The starting design is a 72-residue helical minibinder against a DUF177 domain-containing protein from Proteocatella. All structures and binding changes described here are computed predictions, not experimental observations.

Target sequence: MNLSEILSGERSTLAVDVSFDKEQANNNEYGLRFSSPVVLNGIIVKTDDQLVLNAKLSASVIGQCARCLDDVDVSVSEDIIVYLVSGDEIFLEEHDTYVISENHVDLMDLCFIEILNQIPYKLLCKEDCLGMCPVCGSNFNKVQCKCSMSDENIDARFDKLKEMIK

Starting binder sequence: GYMRRRAEKLIEQLEKKGFKKVAEEMRKLLKKAKTEESLDFILFLLEKMSKTNSEKVLKAYVRKVRKFLRRQ

A model of the two together, with the target as the first chain:
């Protein structure tokens, strides 16, 4: 998106209404898997030499359950406020920021970063997920295996993992 | 303990790949982590960071850690 008019002061606001289709969004560096378009609707406002994006961000992402590894749909629907800054002010701590290049902002990349921040750290397919067997990998939500969680089984688990990695 | 040592190794790997600023920031954030939950979170993201060579992606993960710690 070109920011020249708002940066020059020719205008004080700039409408943001963009949609990135699923195929477009799935071509990203962050390893995000999308099951929907990415939609961003809002406004960029310039006040006292600050550029601020106020927008609604929505997307559906496919994650993995931290306990059973099944695919989990994650719905992102958030109001975001992001300060658009120039220069090498990376790692700023006080506000949500996005570093722009001269007079241009990559709205798709901005959306990816904001979506990445919204995905839970330990994602579960359901609150009471039973997980998977550490020995055979059976999903306890679907099946019940005969494996045991003895000290012997713990050692066999590590040995089996080593074989699978090689 | 183990989690802190593992995290330090992963940060060192980032520095050896040439991501000195990212590594420096992660060392600062690791020092601020006082709980087992915070250490586990940092380690989880460092494992993901070890799988990419994109500085843009690495910076996004640093932001995610910083935001998590701010809520602690």
């Amino acid at each position: 998106m070109n920011l020249s008019e708002i940066l020059s002061g020719e205008r004080s606001t700039l409408a943001v209404d963009v949609s990135f289709d699923k195929e477009q969004a799935n071509n990203n560096e962050y390893g995000l898997r999308f099951s929907s378009p990415v939609v961003l609707n809002g406004i960029i406002v310039k006040t006292d030499d600050q550029l601020v994006l106020n927008a609604k961000l929505s997307a559906s992402v496919i994650g993995q359950c931290a306990r059973c590894l099944d695919d989990v749909d994650v719905s992102v629907s958030e109001d975001i406020i992001v300060y658009l800054v120039s220069g090498d002010e990376i790692f700023l701590e006080e506000h949500d920021t996005y570093v722009i290049s001269e007079n241009h902002v990559d709205l798709m990349d901005l959306c990816f970063i904001e979506i990445l921040n919204q995905i839970p750290y330990k994602l579960l397919c359901k609150e009471d997920c039973l997980g998977m067997c550490p020995v055979c990998g059976s999903n306890f939500n679907k099946v019940q295996c005969k494996c045991s969680m003895s000290d012997e089984n713990i050692d066999a688990r590590f040995d089996k993992l080593k074989e699978m990695i090689k | 303990g183990y989690m802190r040592r593992r995290a330090e190794k992963l940060i060192e790997q980032l520095e050896k790949k040439g991501f000195k600023k990212v590594a420096e920031e992660m060392r600062k954030l690791l020092k601020k982590a006082k709980t087992e939950e915070s250490l586990d979170f940092i380690l989880f993201l460092l494992e993901k960071m070890s799988k990419t060579n994109s500085e843009k992606v690495l910076k996004a993960y640093v932001r995610k850690v910083r935001k998590f710690l701010r809520r602690q």

The binder's fourth helix forms most of the interface. Near its start, Lys56 pairs with the target's Glu29 and Asp109, while Val57 and Ala60 rest against the target's Tyr30. Farther along, Arg63 and Lys64 hydrogen-bond to the target's backbone, and Lys67 and Arg70 pair with its Asp96. From the binder's third helix, Asp40, Phe41 and Phe44 gather around the target's Tyr121, and from the second, Glu25 touches the target's Phe91. Each variant is made from the best design so far and compared with it.

## Variant 1: p.Lys59Glu/p.Lys64His

After p.Lys59Glu/p.Lys64His, predicted affinity for the target is lower. In the fourth helix, Lys59 lies against the target's Ile90 and Phe91, whereas Glu59 finds no lasting partner. His64 touches the target's Leu116 and Asn117 but lacks the lysine's hydrogen bonds to the backbone of Leu116 and Ile119. The pose shifts, and binder Arg63 loses its bond to the target's Thr97. Either mutation could be responsible, and neither is kept.

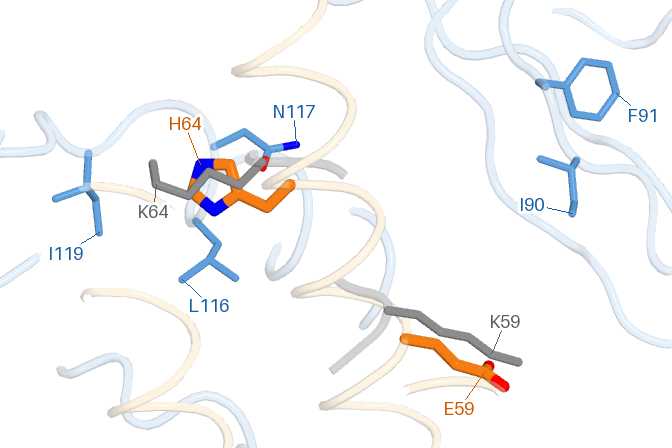
Binder mutations p.Lys59Glu/p.Lys64His near the target's Ile90, Phe91, Leu116, Asn117 and Ile119, with old side chains gray, new ones orange and target residues blue. Each close-up shows one of several predicted models, with close polar atoms joined by dashes; only those that persist from model to model count as bonds in the text.

## Variant 2: p.Lys56Arg/p.Lys67Glu

The p.Lys56Arg/p.Lys67Glu variant's modelled grip on the target is far looser than before. No reliable pose emerges, so its contacts are unknown. Arginine preserves the charge at 56, but glutamate reverses it at 67, where lysine pairs with the target's Asp96. Repulsion is plausible, though this pair cannot separate the effects. Both mutations are dropped.

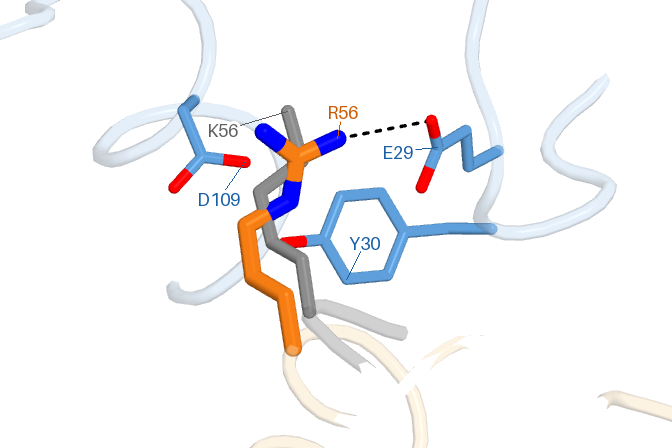
Binder mutation p.Lys56Arg with the target's Glu29, Tyr30 and Asp109.

## Variant 3: p.Asp40Ser

The p.Asp40Ser variant, set against the best design so far, is predicted to be a weaker binder. Asp40 hydrogen-bonds to the target's Tyr121 and forms a salt bridge with its Lys122. Serine, shorter and uncharged, holds neither, which probably explains the loss. Binder Arg66 also leaves the target's Glu93. Asp40 stays.

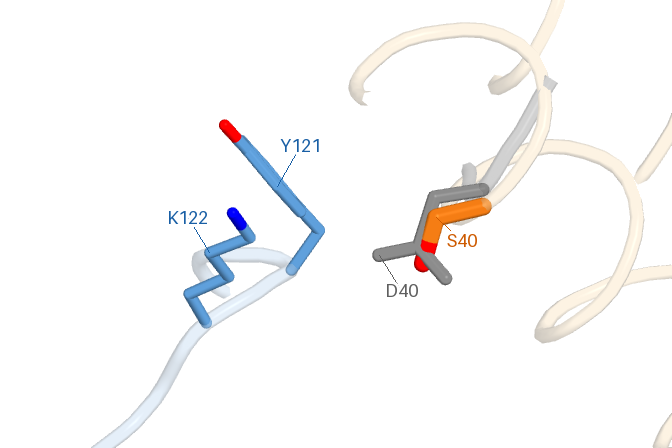
Binder mutation p.Asp40Ser with the target's Tyr121 and Lys122.

## Variant 4: p.Arg70Tyr

After p.Arg70Tyr, computed affinity is about the same. Near the binder's C-terminus, Arg70 bonds to the backbone of the target's Glu93 and pairs with its Asp96. Tyrosine makes no persistent contact, so these interactions appear dispensable. With nothing gained, the mutation is set aside.

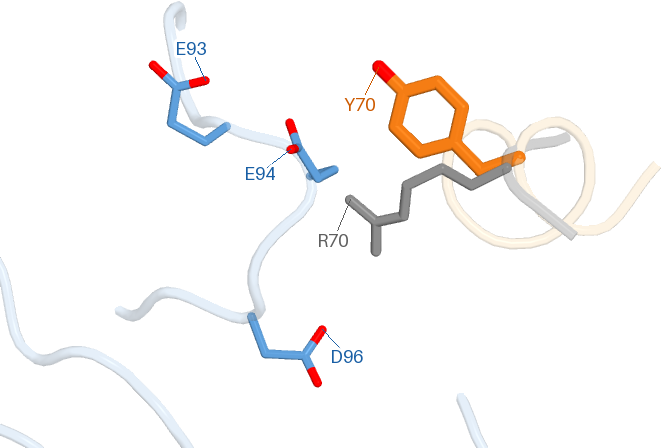
Binder mutation p.Arg70Tyr with the target's Glu93, Glu94 and Asp96.

## Variant 5: p.Lys56Asn

The p.Lys56Asn variant's predicted hold on the target is much looser. Asparagine has neither the charge nor the reach with which lysine bridges the target's Glu29 and Asp109. The complex has no dependable pose, but this single change suggests that the lysine anchors the start of the fourth helix. Lys56 stays.

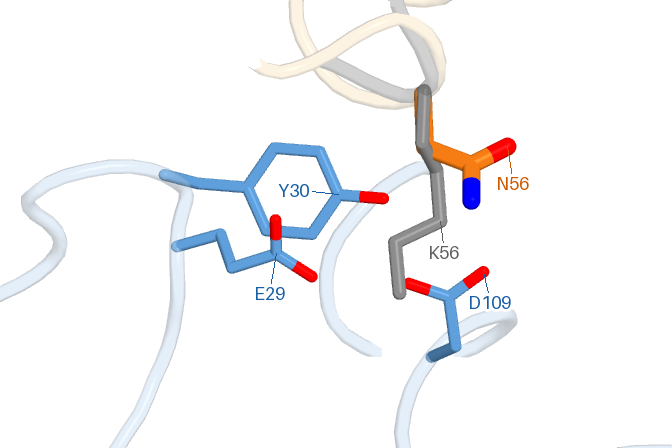
Binder mutation p.Lys56Asn, laid onto the earlier design's pose, with the target's Glu29, Tyr30 and Asp109.

## Variant 6: p.Lys28Arg/p.Arg70Lys

Set against the best design so far, p.Lys28Arg/p.Arg70Lys is a roughly equivalent binder in the model. In the second helix, Arg28 reaches the target's Glu93 for a salt bridge that Lys28 lacks. Lys70 keeps the bond to Glu93's backbone but gives up the target's Asp96. Binder Asp40 and Arg63 also add contacts, with no net benefit. Neither mutation is adopted.

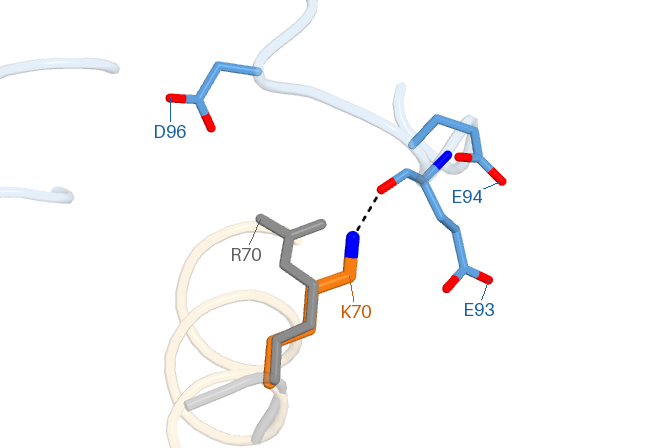
Binder mutation p.Arg70Lys with the target's Glu93, Glu94 and Asp96.

## Variant 7: p.Lys56Met

After p.Lys56Met, predicted affinity is far lower, and the binder's placement becomes uncertain. Methionine is long and flexible like lysine but cannot form salt bridges with the target's Glu29 and Asp109. This points to charge, beyond length alone, as what the site needs. The mutation is discarded.

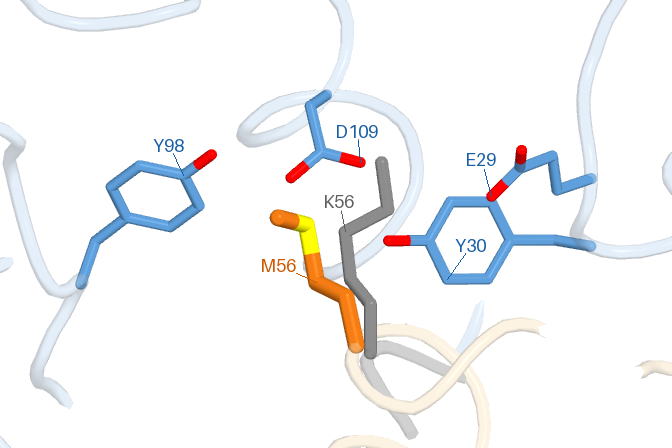
Binder mutation p.Lys56Met with the target's Glu29, Tyr30, Tyr98 and Asp109.

## Variant 8: p.Val22Leu/p.Val57Trp

The p.Val22Leu/p.Val57Trp variant's computed grip is much looser than before. Val22, in the second helix, only grazes the target's Phe91, while Val57 nestles against its Glu29 and Tyr30. Tryptophan may be too bulky there, but with two mutations and no trustworthy pose, the cause stays open. Both valines remain.

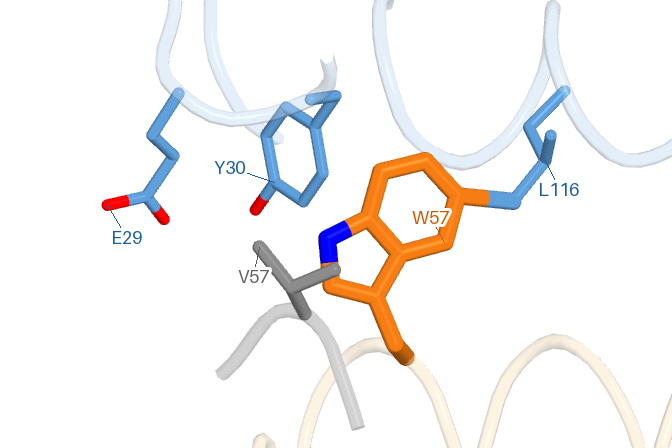
Binder mutation p.Val57Trp with the target's Glu29, Tyr30 and Leu116.

## Variant 9: p.Phe44His/p.Arg63Lys

The p.Phe44His/p.Arg63Lys variant, compared with the best design so far, is predicted to be a stronger binder. His44 retains the phenylalanine's contact with the target's Tyr121. Lys63 keeps the hydrogen bond to the backbone of the target's Thr97 and adds salt bridges with its Asp96 and Glu114. That pairing suits this acidic patch, although neither mutation can be credited alone. Both are carried forward.

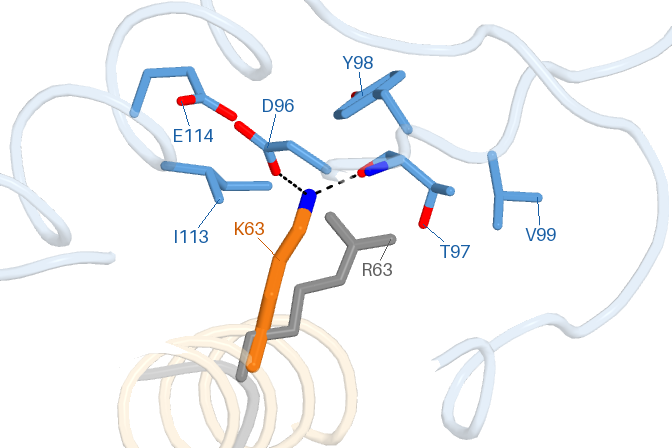
Binder mutation p.Arg63Lys with the target's Asp96, Thr97, Ile113 and Glu114.

## Variant 10: p.Val57Ser

After p.Val57Ser, modelled affinity is far lower. Serine hydrogen-bonds to the backbone of the target's Glu29 but surrenders valine's packing against Glu29 and Tyr30. Binder Lys21 and Lys56 also lose packing, against the target's Phe91 and Asp109 respectively. The new bond seems a poor substitute for a snug nonpolar fit, and Val57 stays.

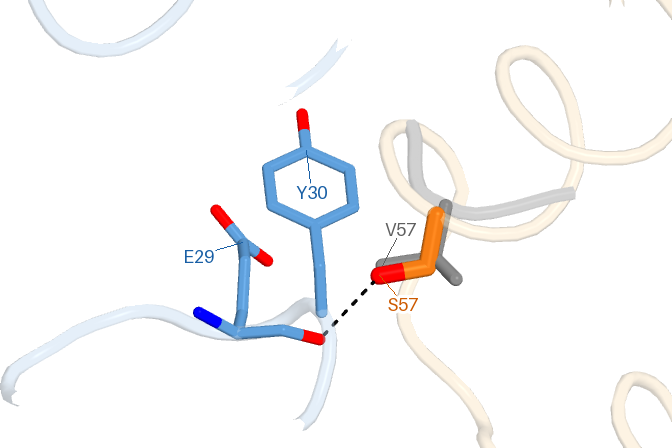
Binder mutation p.Val57Ser with the target's Glu29 and Tyr30.

## Variant 11: p.Arg66Ala

The p.Arg66Ala variant's predicted grip is no tighter or looser than before. Arg66, in the fourth helix, bonds to the backbone of the target's Ile90 and lies along its Phe91 and Glu93. Alanine reaches none of them. Among other shifts, binder Arg70 picks up the target's Asp96 as Lys63 releases it. Arg66 looks optional but is retained.

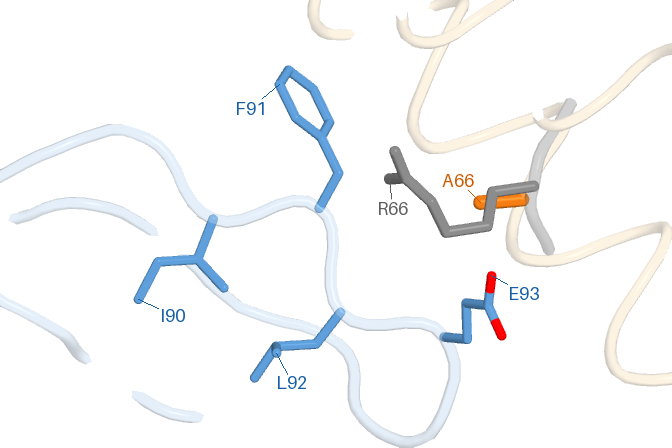
Binder mutation p.Arg66Ala with the target's Ile90, Phe91, Leu92 and Glu93.

## Variant 12: p.Lys56Arg/p.Arg66Met

Beside the best design so far, p.Lys56Arg/p.Arg66Met is computed to be a comparable binder. Arg56 keeps the salt bridge with the target's Asp109 and trades its Glu29 for contact with Tyr30. Met66 holds only the target's Phe91, while binder Lys67 gains a bridge to its Glu114. Arginine appears tolerable at 56, casting more suspicion on Glu67 in variant 2. Neither mutation is kept.

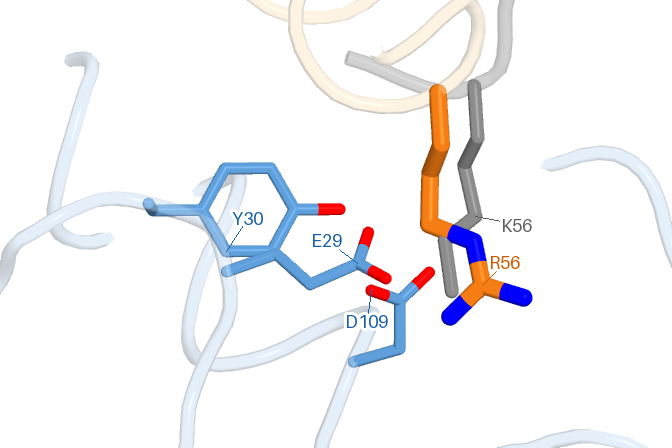
Binder mutation p.Lys56Arg with the target's Glu29, Tyr30 and Asp109.

## Variant 13: p.Lys67Arg

After p.Lys67Arg, predicted affinity is higher. Lys67 pairs with the target's Asp96, whereas arginine bridges Asp96 and Glu114 and rests against Asp96 and Asn117. Its broad guanidinium group probably spans these acids better. Binder Arg70 also gains Asp96, though Lys63 loses it and Lys56 loses its packing against the target's Asp109. The mutation is carried forward.

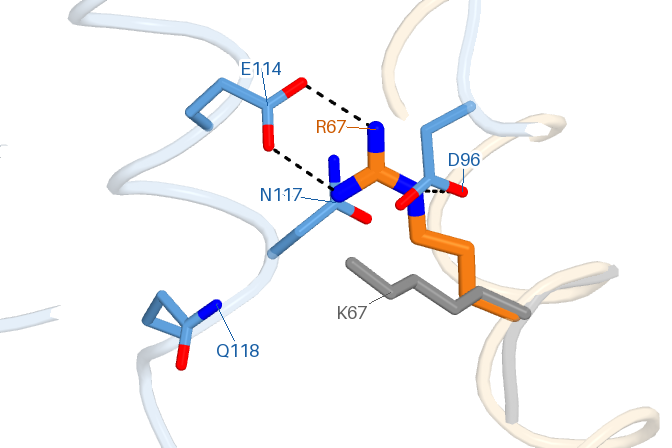
Binder mutation p.Lys67Arg with the target's Asp96, Glu114, Asn117 and Gln118.

## Variant 14: p.Glu25Arg

The p.Glu25Arg variant's modelled hold is about as tight as before. Glu25 leans on the target's Phe91, while arginine settles on no partner. Binder Arg66 also leaves Phe91, and Lys56 regains its packing against the target's Asp109. Charge at 25 seems to matter little, and glutamate stays.

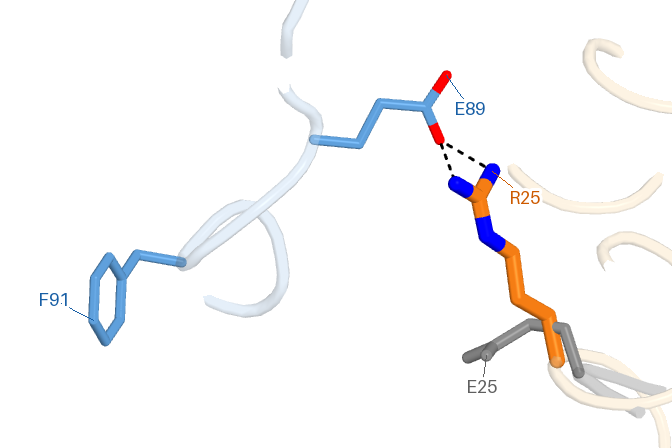
Binder mutation p.Glu25Arg with the target's Glu89 and Phe91.

## Variant 15: p.Lys56Ile

Set against the best design so far, p.Lys56Ile is predicted to be a weaker binder. Isoleucine touches the target's Tyr30 but forfeits the salt bridges with its Glu29 and Asp109. As with asparagine and methionine, lost charge is the likely cause. The milder penalty could reflect the new packing or the mutations adopted since. Lys56 stays.

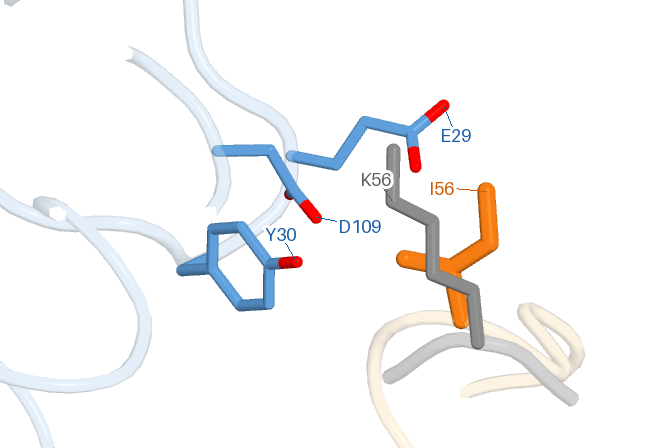
Binder mutation p.Lys56Ile with the target's Glu29, Tyr30 and Asp109.

## Variant 16: p.Phe41Met

After p.Phe41Met, computed affinity is higher. Both side chains contact the target's Tyr121 from the third helix, and binder Lys64 now touches that ring too. Flexible methionine may let its neighbours fit more closely, though the contacts only partly explain the gain. The mutation is carried forward.

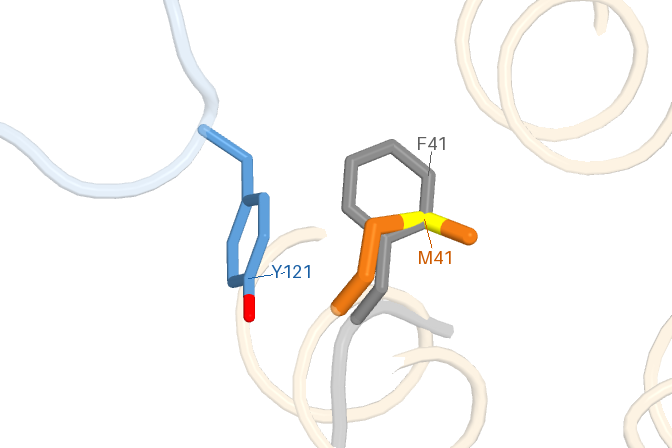
Binder mutation p.Phe41Met with the target's Tyr121.

## Variant 17: p.Phe68Leu

The p.Phe68Leu variant's predicted grip is essentially unchanged. Late in the fourth helix, leucine meets the target's Tyr121 as phenylalanine does, suggesting that a nonpolar side chain suffices without an aromatic ring. Phe68 is retained.

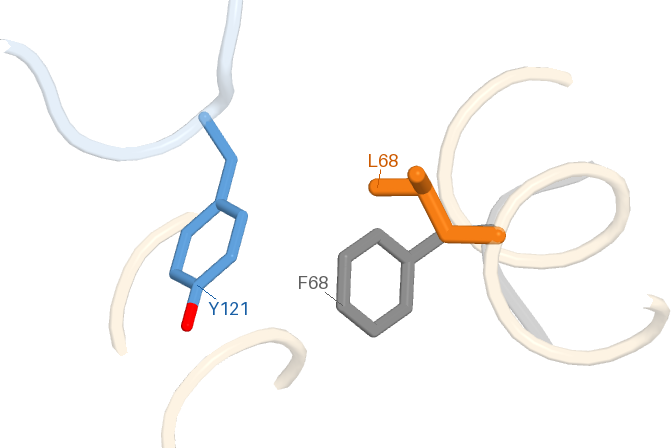
Binder mutation p.Phe68Leu with the target's Tyr121.

## Variant 18: p.Val62Ala

Compared with the best design so far, p.Val62Ala is a similar binder in the model. Val62 touches the target's Phe91 from the fourth helix, and alanine falls short of it. That contact apparently contributes little. The mutation is not adopted.

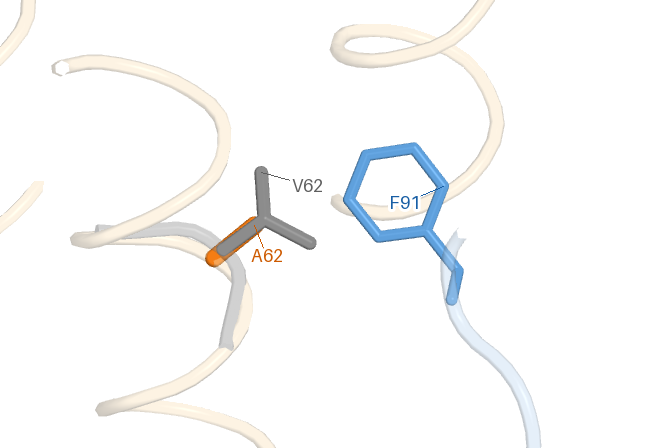
Binder mutation p.Val62Ala with the target's Phe91.

## Variant 19: p.Arg70Pro

After p.Arg70Pro, predicted affinity is lower. Proline loses the arginine's links to the target's Glu93 and Asp96, but tyrosine did so earlier without penalty. More likely, proline, which lacks a backbone NH, disturbs the end of the helix. Nearby contacts rearrange, with binder Arg66 leaving the target's Phe91 for the backbone of Leu92, and Arg67 losing its packing against the target's Asp96. Arg70 stays.

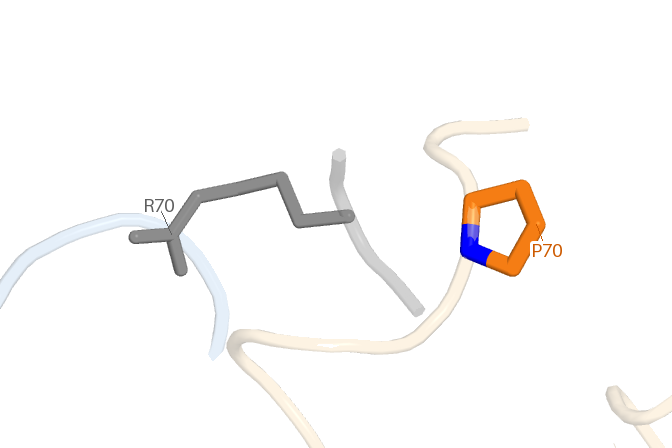
Binder mutation p.Arg70Pro, with the old binder laid onto the new pose and no target residue close enough to draw.

## What the predictions favor

The best design overall is variant 16, carrying p.Phe41Met/p.Phe44His/p.Arg63Lys/p.Lys67Arg. It is predicted to bind far more strongly than the starting design, with a confidently modelled interface.

Final binder sequence: GYMRRRAEKLIEQLEKKGFKKVAEEMRKLLKKAKTEESLDMILHLLEKMSKTNSEKVLKAYVKKVRRFLRRQ

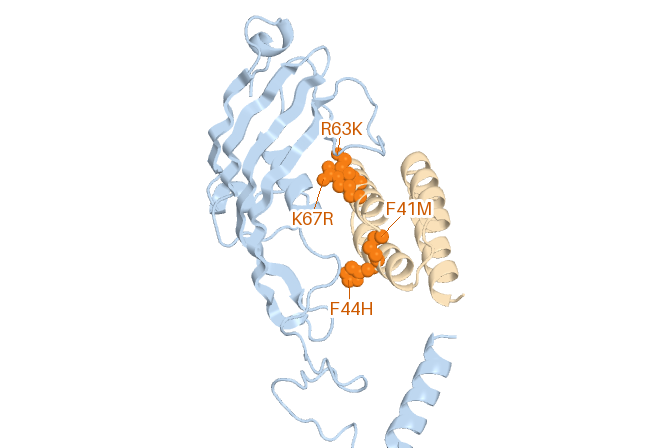
The whole final complex, with the target pale blue, the binder pale orange and side chains that differ from the start as orange spheres.

The predictions favor a fourth helix that presents positive charges to the target's acids. Binder position 56 needs lysine, or possibly arginine, facing the target's Glu29 and Asp109, and position 67 does best with arginine between the target's Asp96 and Glu114. Position 57 suits a compact nonpolar side chain against the target's Tyr30. Lysines at 63 and 64 reach the target's backbone, though neither was tested alone.

Around the target's Tyr121, the predictions favor methionine at binder position 41, phenylalanine or leucine at 68, and aspartate at 40, which also pairs with the target's Lys122. Histidine fits at 44, but was introduced only together with Lys63. Binder positions 25, 62, 66 and 70 can give up their contacts at little predicted cost.

The changes to avoid are neutral residues at 56, serine at 40 or 57, and proline at 70. Tryptophan at 57, histidine at 64 and glutamate at 59 or 67 are also suspect, although each was tried only alongside another mutation.